A phenylalanine, set in a helix right beside an aspartate, marks the site considered here on TcaA, the teicoplanin resistance associated membrane protein of Staphylococcus aureus. Around it lie further helical residues and a pair of strand segments joined by a turn. The binder is a nanobody.

The target sequence: MKNKLIEFFAGYSLANNAAFNQSDFDFVSSYIKKGSSFYDDVKKRVSKGSLMMISSPQIIDAEKHGDKITATVRLINENGKQVDKEYELEQGSQDRLQLIKTSEK

The starting nanobody: EVQLVESGGGVVQPGGSLRLSCVASRITFEMSPMAWYRQTPGNQRDWLATITTSGSRLYADSVKGRFTVSRDNAKNTVYLQMNSLRPEDTALYYCRDGNFFYWGQGTLVTVSS

In silico complex, binder last:
Amino acid sequence: MKNKLIEFFAGYSLANNAAFNQSDFDFVSSYIKKGSSFYDDVKKRVSKGSLMMISSPQIIDAEKHGDKITATVRLINENGKQVDKEYELEQGSQDRLQLIKTSEK
Amino acid sequence: EVQLVESGGGVVQPGGSLRLSCVASRITFEMSPMAWYRQTPGNQRDWLATITTSGSRLYADSVKGRFTVSRDNAKNTVYLQMNSLRPEDTALYYCRDGNFFYWGQGTLVTVSS
Repeated sequence: MKNKLIEFFAGYSLANNAAFNQSDFDFVSSYIKKGSSFYDDVKKRVSKGSLMMISSPQIIDAEKHGDKITATVRLINENGKQVDKEYELEQGSQDRLQLIKTSEK
Repeated sequence: EVQLVESGGGVVQPGGSLRLSCVASRITFEMSPMAWYRQTPGNQRDWLATITTSGSRLYADSVKGRFTVSRDNAKNTVYLQMNSLRPEDTALYYCRDGNFFYWGQGTLVTVSS
């Protein structure tokens, strides 16, 4: 599980930052569950240029409860500050991971 | 089972060109960004390029201007056009969907005089 999360957040961070830098939500859309409030929030932020950046993601902790995974990720944000964020993910068919929620600590 | 089949690798002189292909099956290709990676012995896989479902592209600095990624959604295929090849481009090349943990066998590119 931890190796899958490391790969997911490496891909997600690259995709997220590309989406904001190029104003194209399609870079990140598949990483987030369509229909979640987080999906709509990120799409809106990208369209408005309301930056949300992720650099150097490090998995600090993760727990799995059924198909839900909660991960604490240490990262560098758009202001250059190290922060810890909590992410909720859903594991779907074919081991696909998608974000459904994030919260700051 | 997700299957990714890379092809088009070979031996080429410095300055030469190759076009790699990646055919994907059993994934929702039209809904997924696709990416190319390469790996040299003893090293981690390095990201090279990403293409979105709408055709937007992103490149690593090491290949920007020399490599072009493209896709054909009707054929579930992603391509990597590699121009101005250098000996340091010698590697095993892989494609993948960033959301899945599947790696194919890759296709070997050797650039040597």

Every structure and outcome described here is computed, and none rests on a binding measurement. Residues are numbered sequentially along each chain, without an antibody numbering scheme.

At the start, the binder's CDR2 meets the target's Asp24, Asp26 and Phe27, and framework Trp47 rests on the target's Leu14. CDR3 reaches the target's helical residues from Lys4 to Phe8, its Ser30, and the stretch from Gln94 to Leu97. Both chains have an Arg96. Each step modifies the running best, initially the starting nanobody, and is judged against it.

What happens when the binder's CDR3 takes Gly98Leu and Phe100Met together? Gly98 only grazes the target's Tyr31, while Phe100 lies against the target's Gln94 and Arg96. The result is a large predicted loss, with no reliable placement of the binder. Leucine may need room that glycine does not, but either replacement could be responsible.

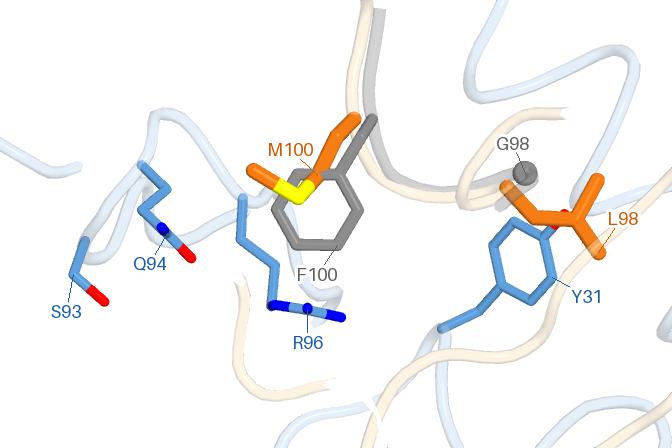
Gly98Leu and Phe100Met near the target's Tyr31, Gln94 and Arg96, with old side chains in gray, new ones in orange and target residues in blue. Each close-up shows one of several predicted models, with close polar atoms joined by dashes; the text follows the consensus of the predictions, so the two can differ.

How does Asn99Phe fare on its own? This CDR3 asparagine rests on the target's Ser30 and hydrogen-bonds to its backbone. The replacement is predicted to be severely damaging, and no trustworthy complex emerges. A phenyl ring cannot make that bond and is probably too bulky for the space.

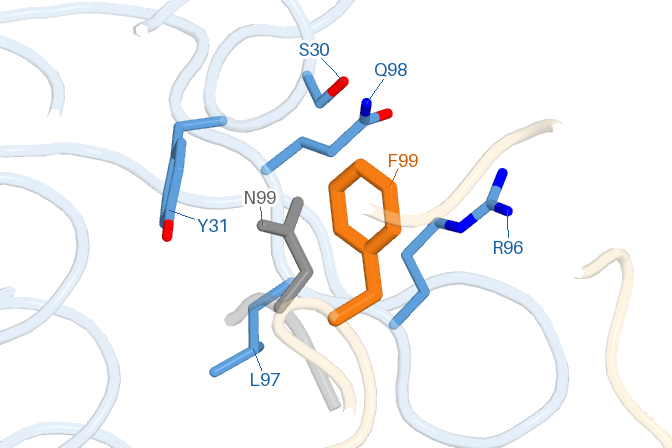
Asn99Phe with the target's Ser30, Tyr31, Arg96 and Leu97.

What do Thr50Ile and Thr53Ser do in CDR2? Thr50 has no consistent contact with the target, whereas Thr53 hydrogen-bonds to the target's Asp26. The pair is predicted to be tolerated, with essentially no change, and is not kept. Ile50 settles against the target's Leu14 and Phe27, but Ser53 only brushes Asp26. Added hydrophobic contact may be offsetting a lost polar bond.

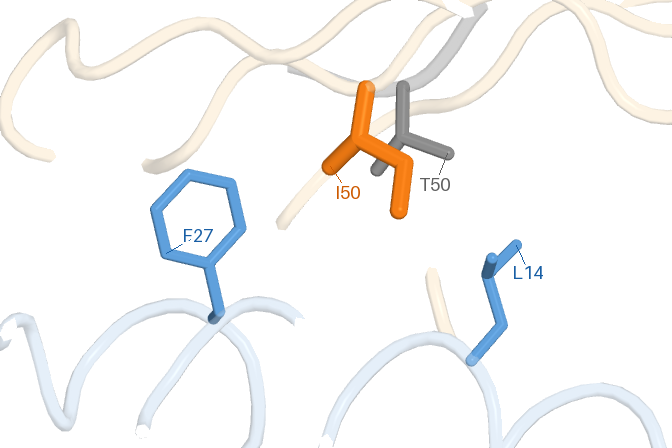
Thr50Ile beside the target's Leu14 and Phe27.

What follows from Phe100Arg, where the binder's ring has been lying against the target's Gln94 and Arg96? This step brings a predicted gain and becomes the running best. Arg100 hydrogen-bonds to Gln94. Nearby, the backbone of the binder's Gly98 now bonds to the target's Tyr31, and its Asn99 leans on the target's Arg96. The new positive charge sits close to that same arginine, which would ordinarily be a cost, so the added bonds and packing seem to outweigh the repulsion.

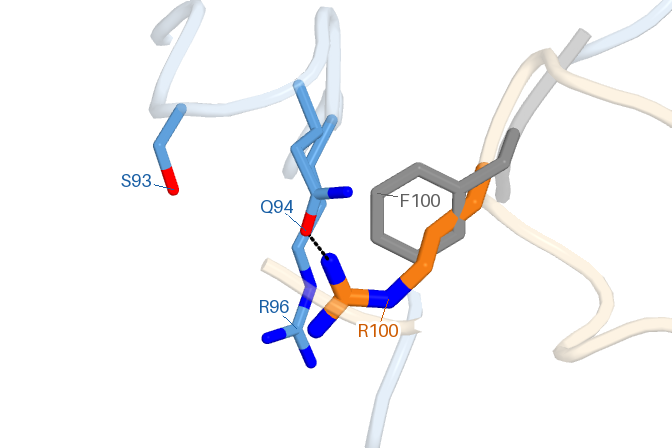
Phe100Arg among the target's Ser93, Gln94 and Arg96.

With Arg100 in place, how do Phe29Leu and Asn99Phe behave? The binder's Phe29, in CDR1, makes no lasting target contact. Its Asn99 bonds to the backbone of the target's Ser30 and nestles against Ser30, Tyr31 and Arg96. The combination is expected to reduce affinity sharply and yields no dependable binding geometry. Phe99 was already harmful alone, so little can be learned about Leu29.

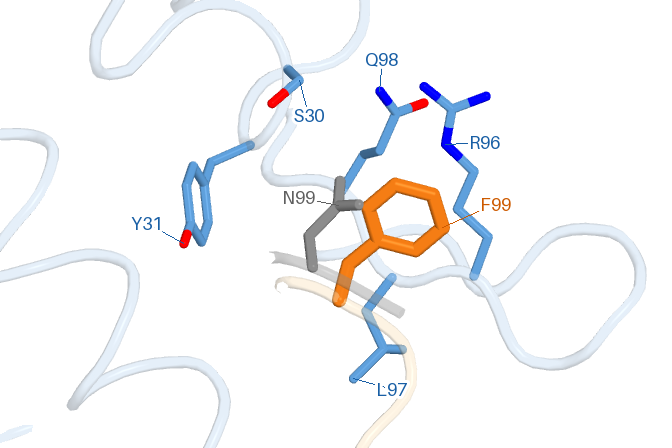
Asn99Phe, made alongside Phe29Leu, near the target's Ser30, Tyr31 and Arg96.

And if Asn99Phe is paired with Thr52Ser? The binder's Thr52 sits against the target's Asp26 and Phe27, and Asn99 has the contacts just described. The pair is predicted to destabilize the complex greatly, again leaving the binder's position uncertain. The ring at 99 is a sufficient explanation, and the serine cannot be judged separately.

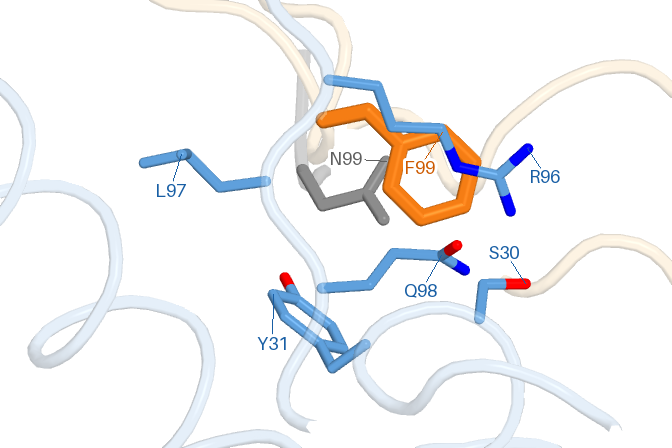
Asn99Phe, made alongside Thr52Ser, with the target's Ser30, Tyr31 and Arg96.

What about Asn99Glu, which puts a negative charge where the binder touches the target's Ser30, Tyr31 and Arg96? A heavy loss is predicted, with no credible docked structure. Despite the neighboring arginine, glutamate is a plausible misfit: it is longer than asparagine, costly to bury, and unable to donate a hydrogen bond to a backbone carbonyl.

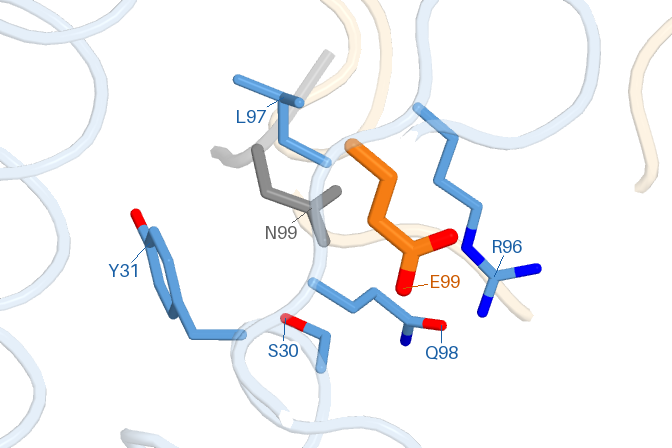
Asn99Glu near the target's Ser30, Tyr31, Arg96 and Leu97.

How does the binder respond to Pro33Val with Gly98Met? Pro33, in CDR1, lightly touches the target's Asp26, Phe27 and Ser30, and Gly98 bonds through its backbone to the target's Tyr31. This step is predicted to be highly damaging, and the model finds no convincing complex. Proline restricts the backbone and glycine permits unusual bends, so either replacement could disturb a loop's shape.

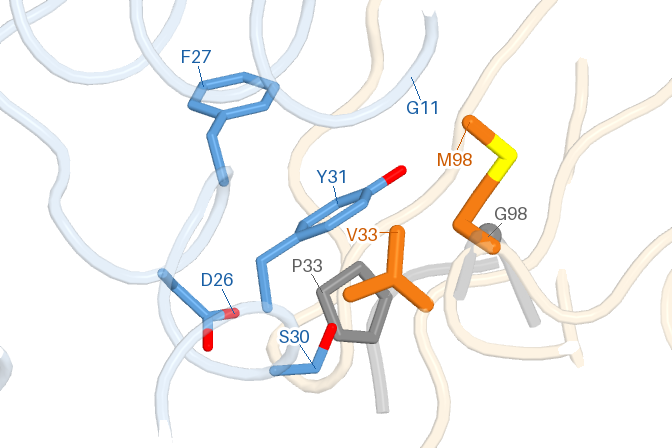
Pro33Val and Gly98Met near the target's Asp26, Phe27, Ser30 and Tyr31.

The binder's Leu58, in CDR2, lies against the target's Leu14 and Phe27, so what does Leu58Phe do? It is expected to reduce affinity drastically, and no reliable arrangement of the chains remains. The chemistry is still hydrophobic, which suggests that the rigid, wider ring is the wrong shape for this patch.

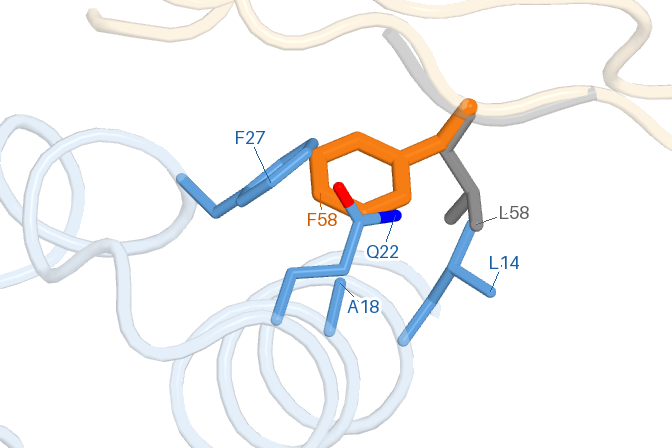
Leu58Phe, laid onto the earlier design's pose, with the target's Leu14, Ala18, Gln22 and Phe27.

What if the same side chain is removed by Leu58Gly? This too gives a large predicted loss and no well-defined complex. Glycine offers nothing to cover the target's Leu14 and Phe27, and it may loosen the binder's backbone. Taken together, the ring and the glycine suggest that this position needs a closely matched size.

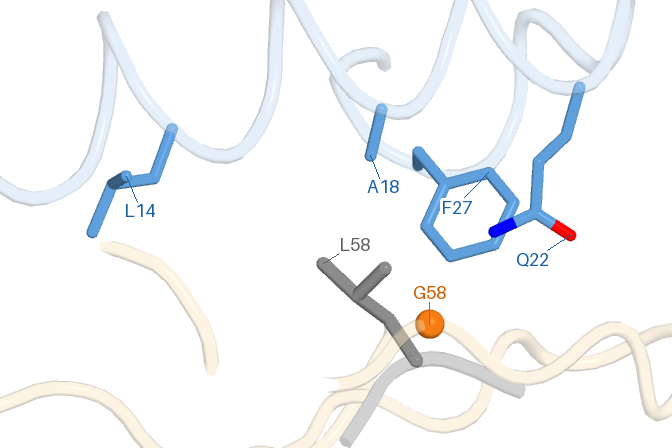
Leu58Gly facing the target's Leu14, Ala18, Gln22 and Phe27.

Where does Thr52Ala lead, given that the binder's threonine presses on the target's Asp26 and Phe27? It is expected to enhance affinity, and it joins Arg100 in the running best. Ala52 hardly reaches either residue, and the binder's Thr53 loses its bonding to Asp26. However, the binder's Pro33 now rests on the target's Ser30 and Tyr31, and its Met31 backbone bonds to the target's Arg96. The smaller side chain may let the nanobody shift so that CDR1 sits closer.

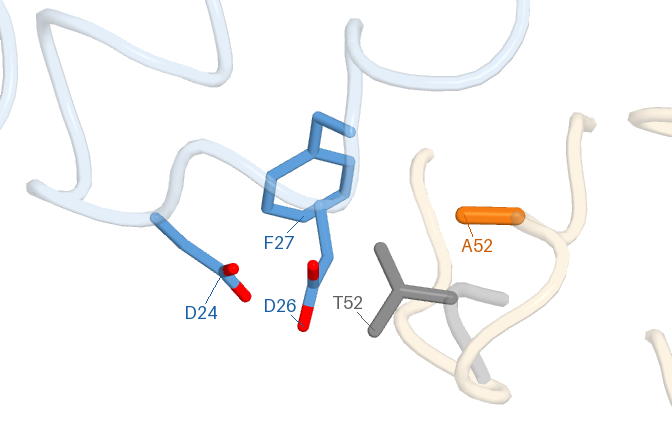
Thr52Ala beside the target's Asp24, Asp26 and Phe27.

Now that the binder's Pro33 lies on the target's Ser30 and Tyr31, what is the effect of Pro33Ser? It is predicted to destabilize the complex strongly. Ser33 hydrogen-bonds to the backbone of the target's Asp26, but the proline's packing is gone, and the binder's Arg100 no longer packs against the target's Gln94. A new polar bond apparently cannot replace the ring's fit and stiffness.

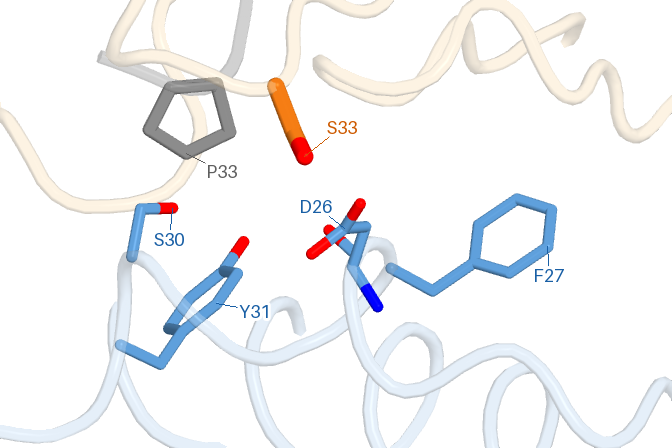
Pro33Ser with the target's Asp26, Phe27, Ser30 and Tyr31.

What comes of Thr53Gly with Phe101Asp? The binder's Thr53 now only skims the target's Ser29 and Ser30, while Phe101, in CDR3, covers the target's Asn3, Lys4 and Glu7. The predicted loss is large. Gly53 just brushes Asp26, and Asp101 retains contact only with Lys4. Trading a broad ring for a negative charge near Glu7 is the likelier cause, although the glycine may contribute.

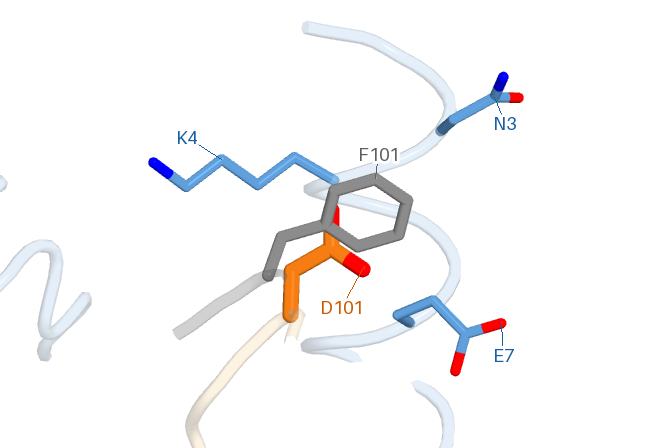
Phe101Asp against the target's Asn3, Lys4 and Glu7.

How do Ala52Leu and Arg96His play out in the binder? Ala52 is in faint contact with the target's Asp26 and Phe27, and the binder's Arg96 forms a salt bridge with the target's Glu7. Affinity is expected to fall steeply, and the binder cannot be placed with confidence. Histidine is shorter and mostly uncharged, so it probably loses the bridge, while leucine may crowd a spot where trimming helped. Their shares cannot be separated.

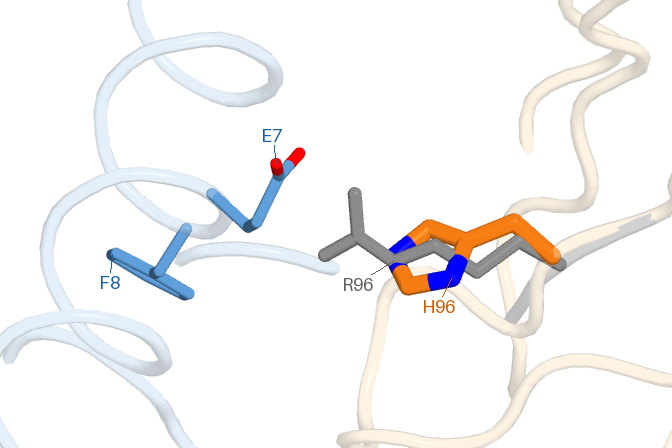
Arg96His in the binder, laid onto the earlier design's pose, near the target's Glu7 and Phe8.

What does the pairing of Pro33Asn and Asn99Ile bring? The binder's Pro33 sits on the target's Ser30 and Tyr31. Its Asn99 now bonds to the backbones of the target's Ser30 and Leu97 and touches the target's Arg96. The step is predicted to be very damaging. Asn33 contacts the target's Phe27 and bonds to its backbone, and Ile99 fits against Ser30, Tyr31 and Arg96, but the binder's Arg100 loses its bonds to the backbone of the target's Ser93 and Gln94. Since replacing Pro33 was costly by itself, isoleucine need not be the cause.

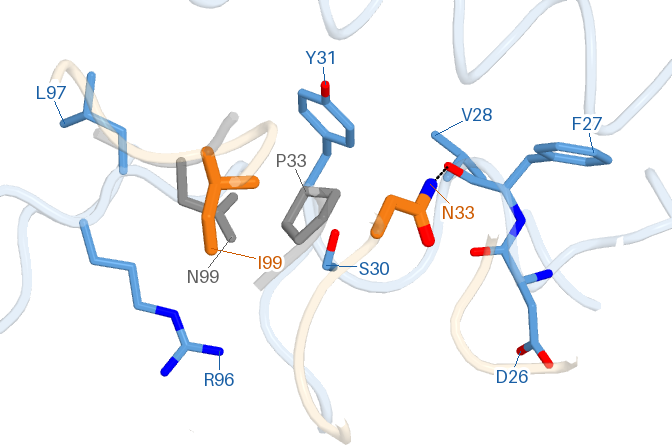
Pro33Asn and Asn99Ile among the target's Phe27, Ser30, Tyr31, Arg96 and Leu97.

And what of Ser54Lys with Asn99Val? The binder's Ser54, in CDR2, rests on the target's Asp26, and Asn99 has the same contacts as before. Together they are predicted to be advantageous, and both enter the running best. Lys54 lies against Asp26 and bonds to it through its backbone, while the binder's Thr53 and Gly55 also gain bonds to that aspartate. Val99 packs against the target's Tyr31 and Arg96 and keeps the backbone-to-backbone bond with Leu97.

Lysine may suit the acidic surroundings, though no salt bridge appears. Valine is compact and favors an extended backbone, which may explain why it is accommodated where phenylalanine and glutamate are not. Neither replacement is tested alone, so the credit stays with the pair.

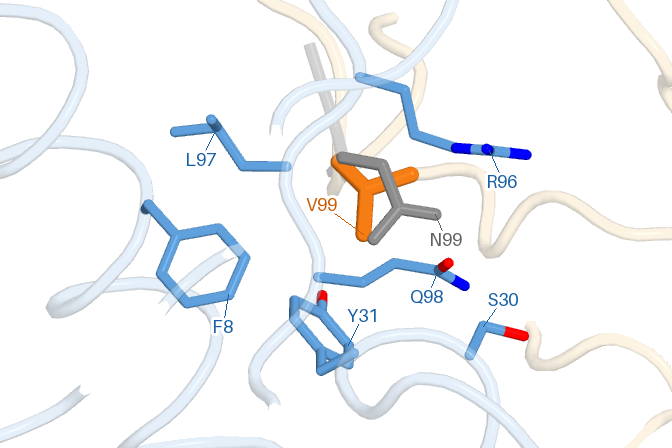
Asn99Val with the target's Phe8, Ser30, Tyr31, Arg96 and Leu97.

What results from Ala52Glu and Leu58Asn? The binder's Ala52 now rests on the target's Asp26, and Leu58 spans the target's Leu14, Ala18 and Phe27. A major loss is predicted, without a dependable bound structure. Glutamate would bring a negative charge toward Asp26, and asparagine would put a polar group on a hydrophobic patch. Either could account for it.

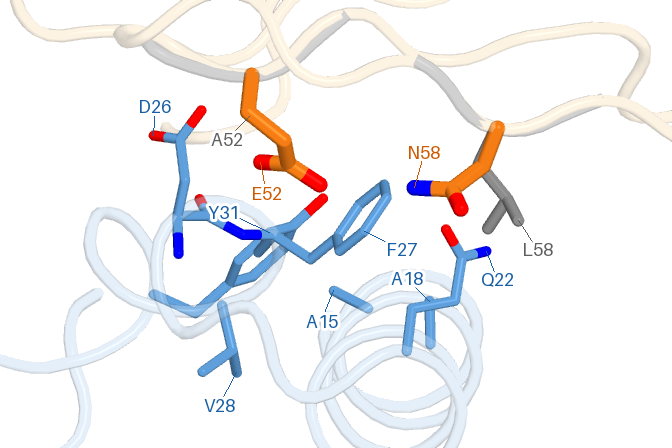
Ala52Glu and Leu58Asn, laid onto the earlier design's pose, near the target's Ala18, Gln22, Asp26 and Phe27.

The best design overall carries Thr52Ala, Ser54Lys, Asn99Val and Phe100Arg. It has a confidently modelled interface and shows a large predicted gain over the start.

Its sequence: EVQLVESGGGVVQPGGSLRLSCVASRITFEMSPMAWYRQTPGNQRDWLATIATKGSRLYADSVKGRFTVSRDNAKNTVYLQMNSLRPEDTALYYCRDGVRFYWGQGTLVTVSS

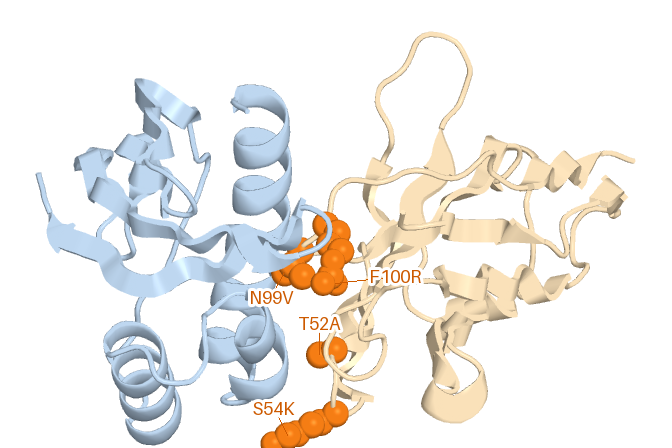
The whole final complex, with the target in pale blue, the binder in pale orange and the side chains that differ from the start as orange spheres.

What, then, does this target want? On the hydrophobic patch formed by its Leu14, Ala18 and Phe27, the predictions favor leucine at binder position 58, with Trp47 alongside. Around its Asp24 and Asp26, they favor a small alanine at 52 and a CDR2 rich in hydrogen-bond donors, here Thr53, Ser56 and the backbones of Lys54 and Gly55. Against its Ser30 and Tyr31, they favor keeping the binder's Pro33.

In CDR3, the favored design retains Gly98 and places a compact residue at 99, where the backbone pairs with the target's Leu97. Arginine at 100 bonds to the backbone of the target's Ser93 and Gln94. The binder's Arg96 bridges to the target's Glu7, and Phe101 covers the target's Lys4, Glu7, Phe8 and Leu97.

The predictions argue most directly against phenylalanine or glutamate at binder position 99, phenylalanine or glycine at 58, and serine at 33. Less certainly, because these changes come only in pairs, they discourage bulk at 98, bulk or negative charge at 52, asparagine at 58, histidine at 96 and aspartate at 101.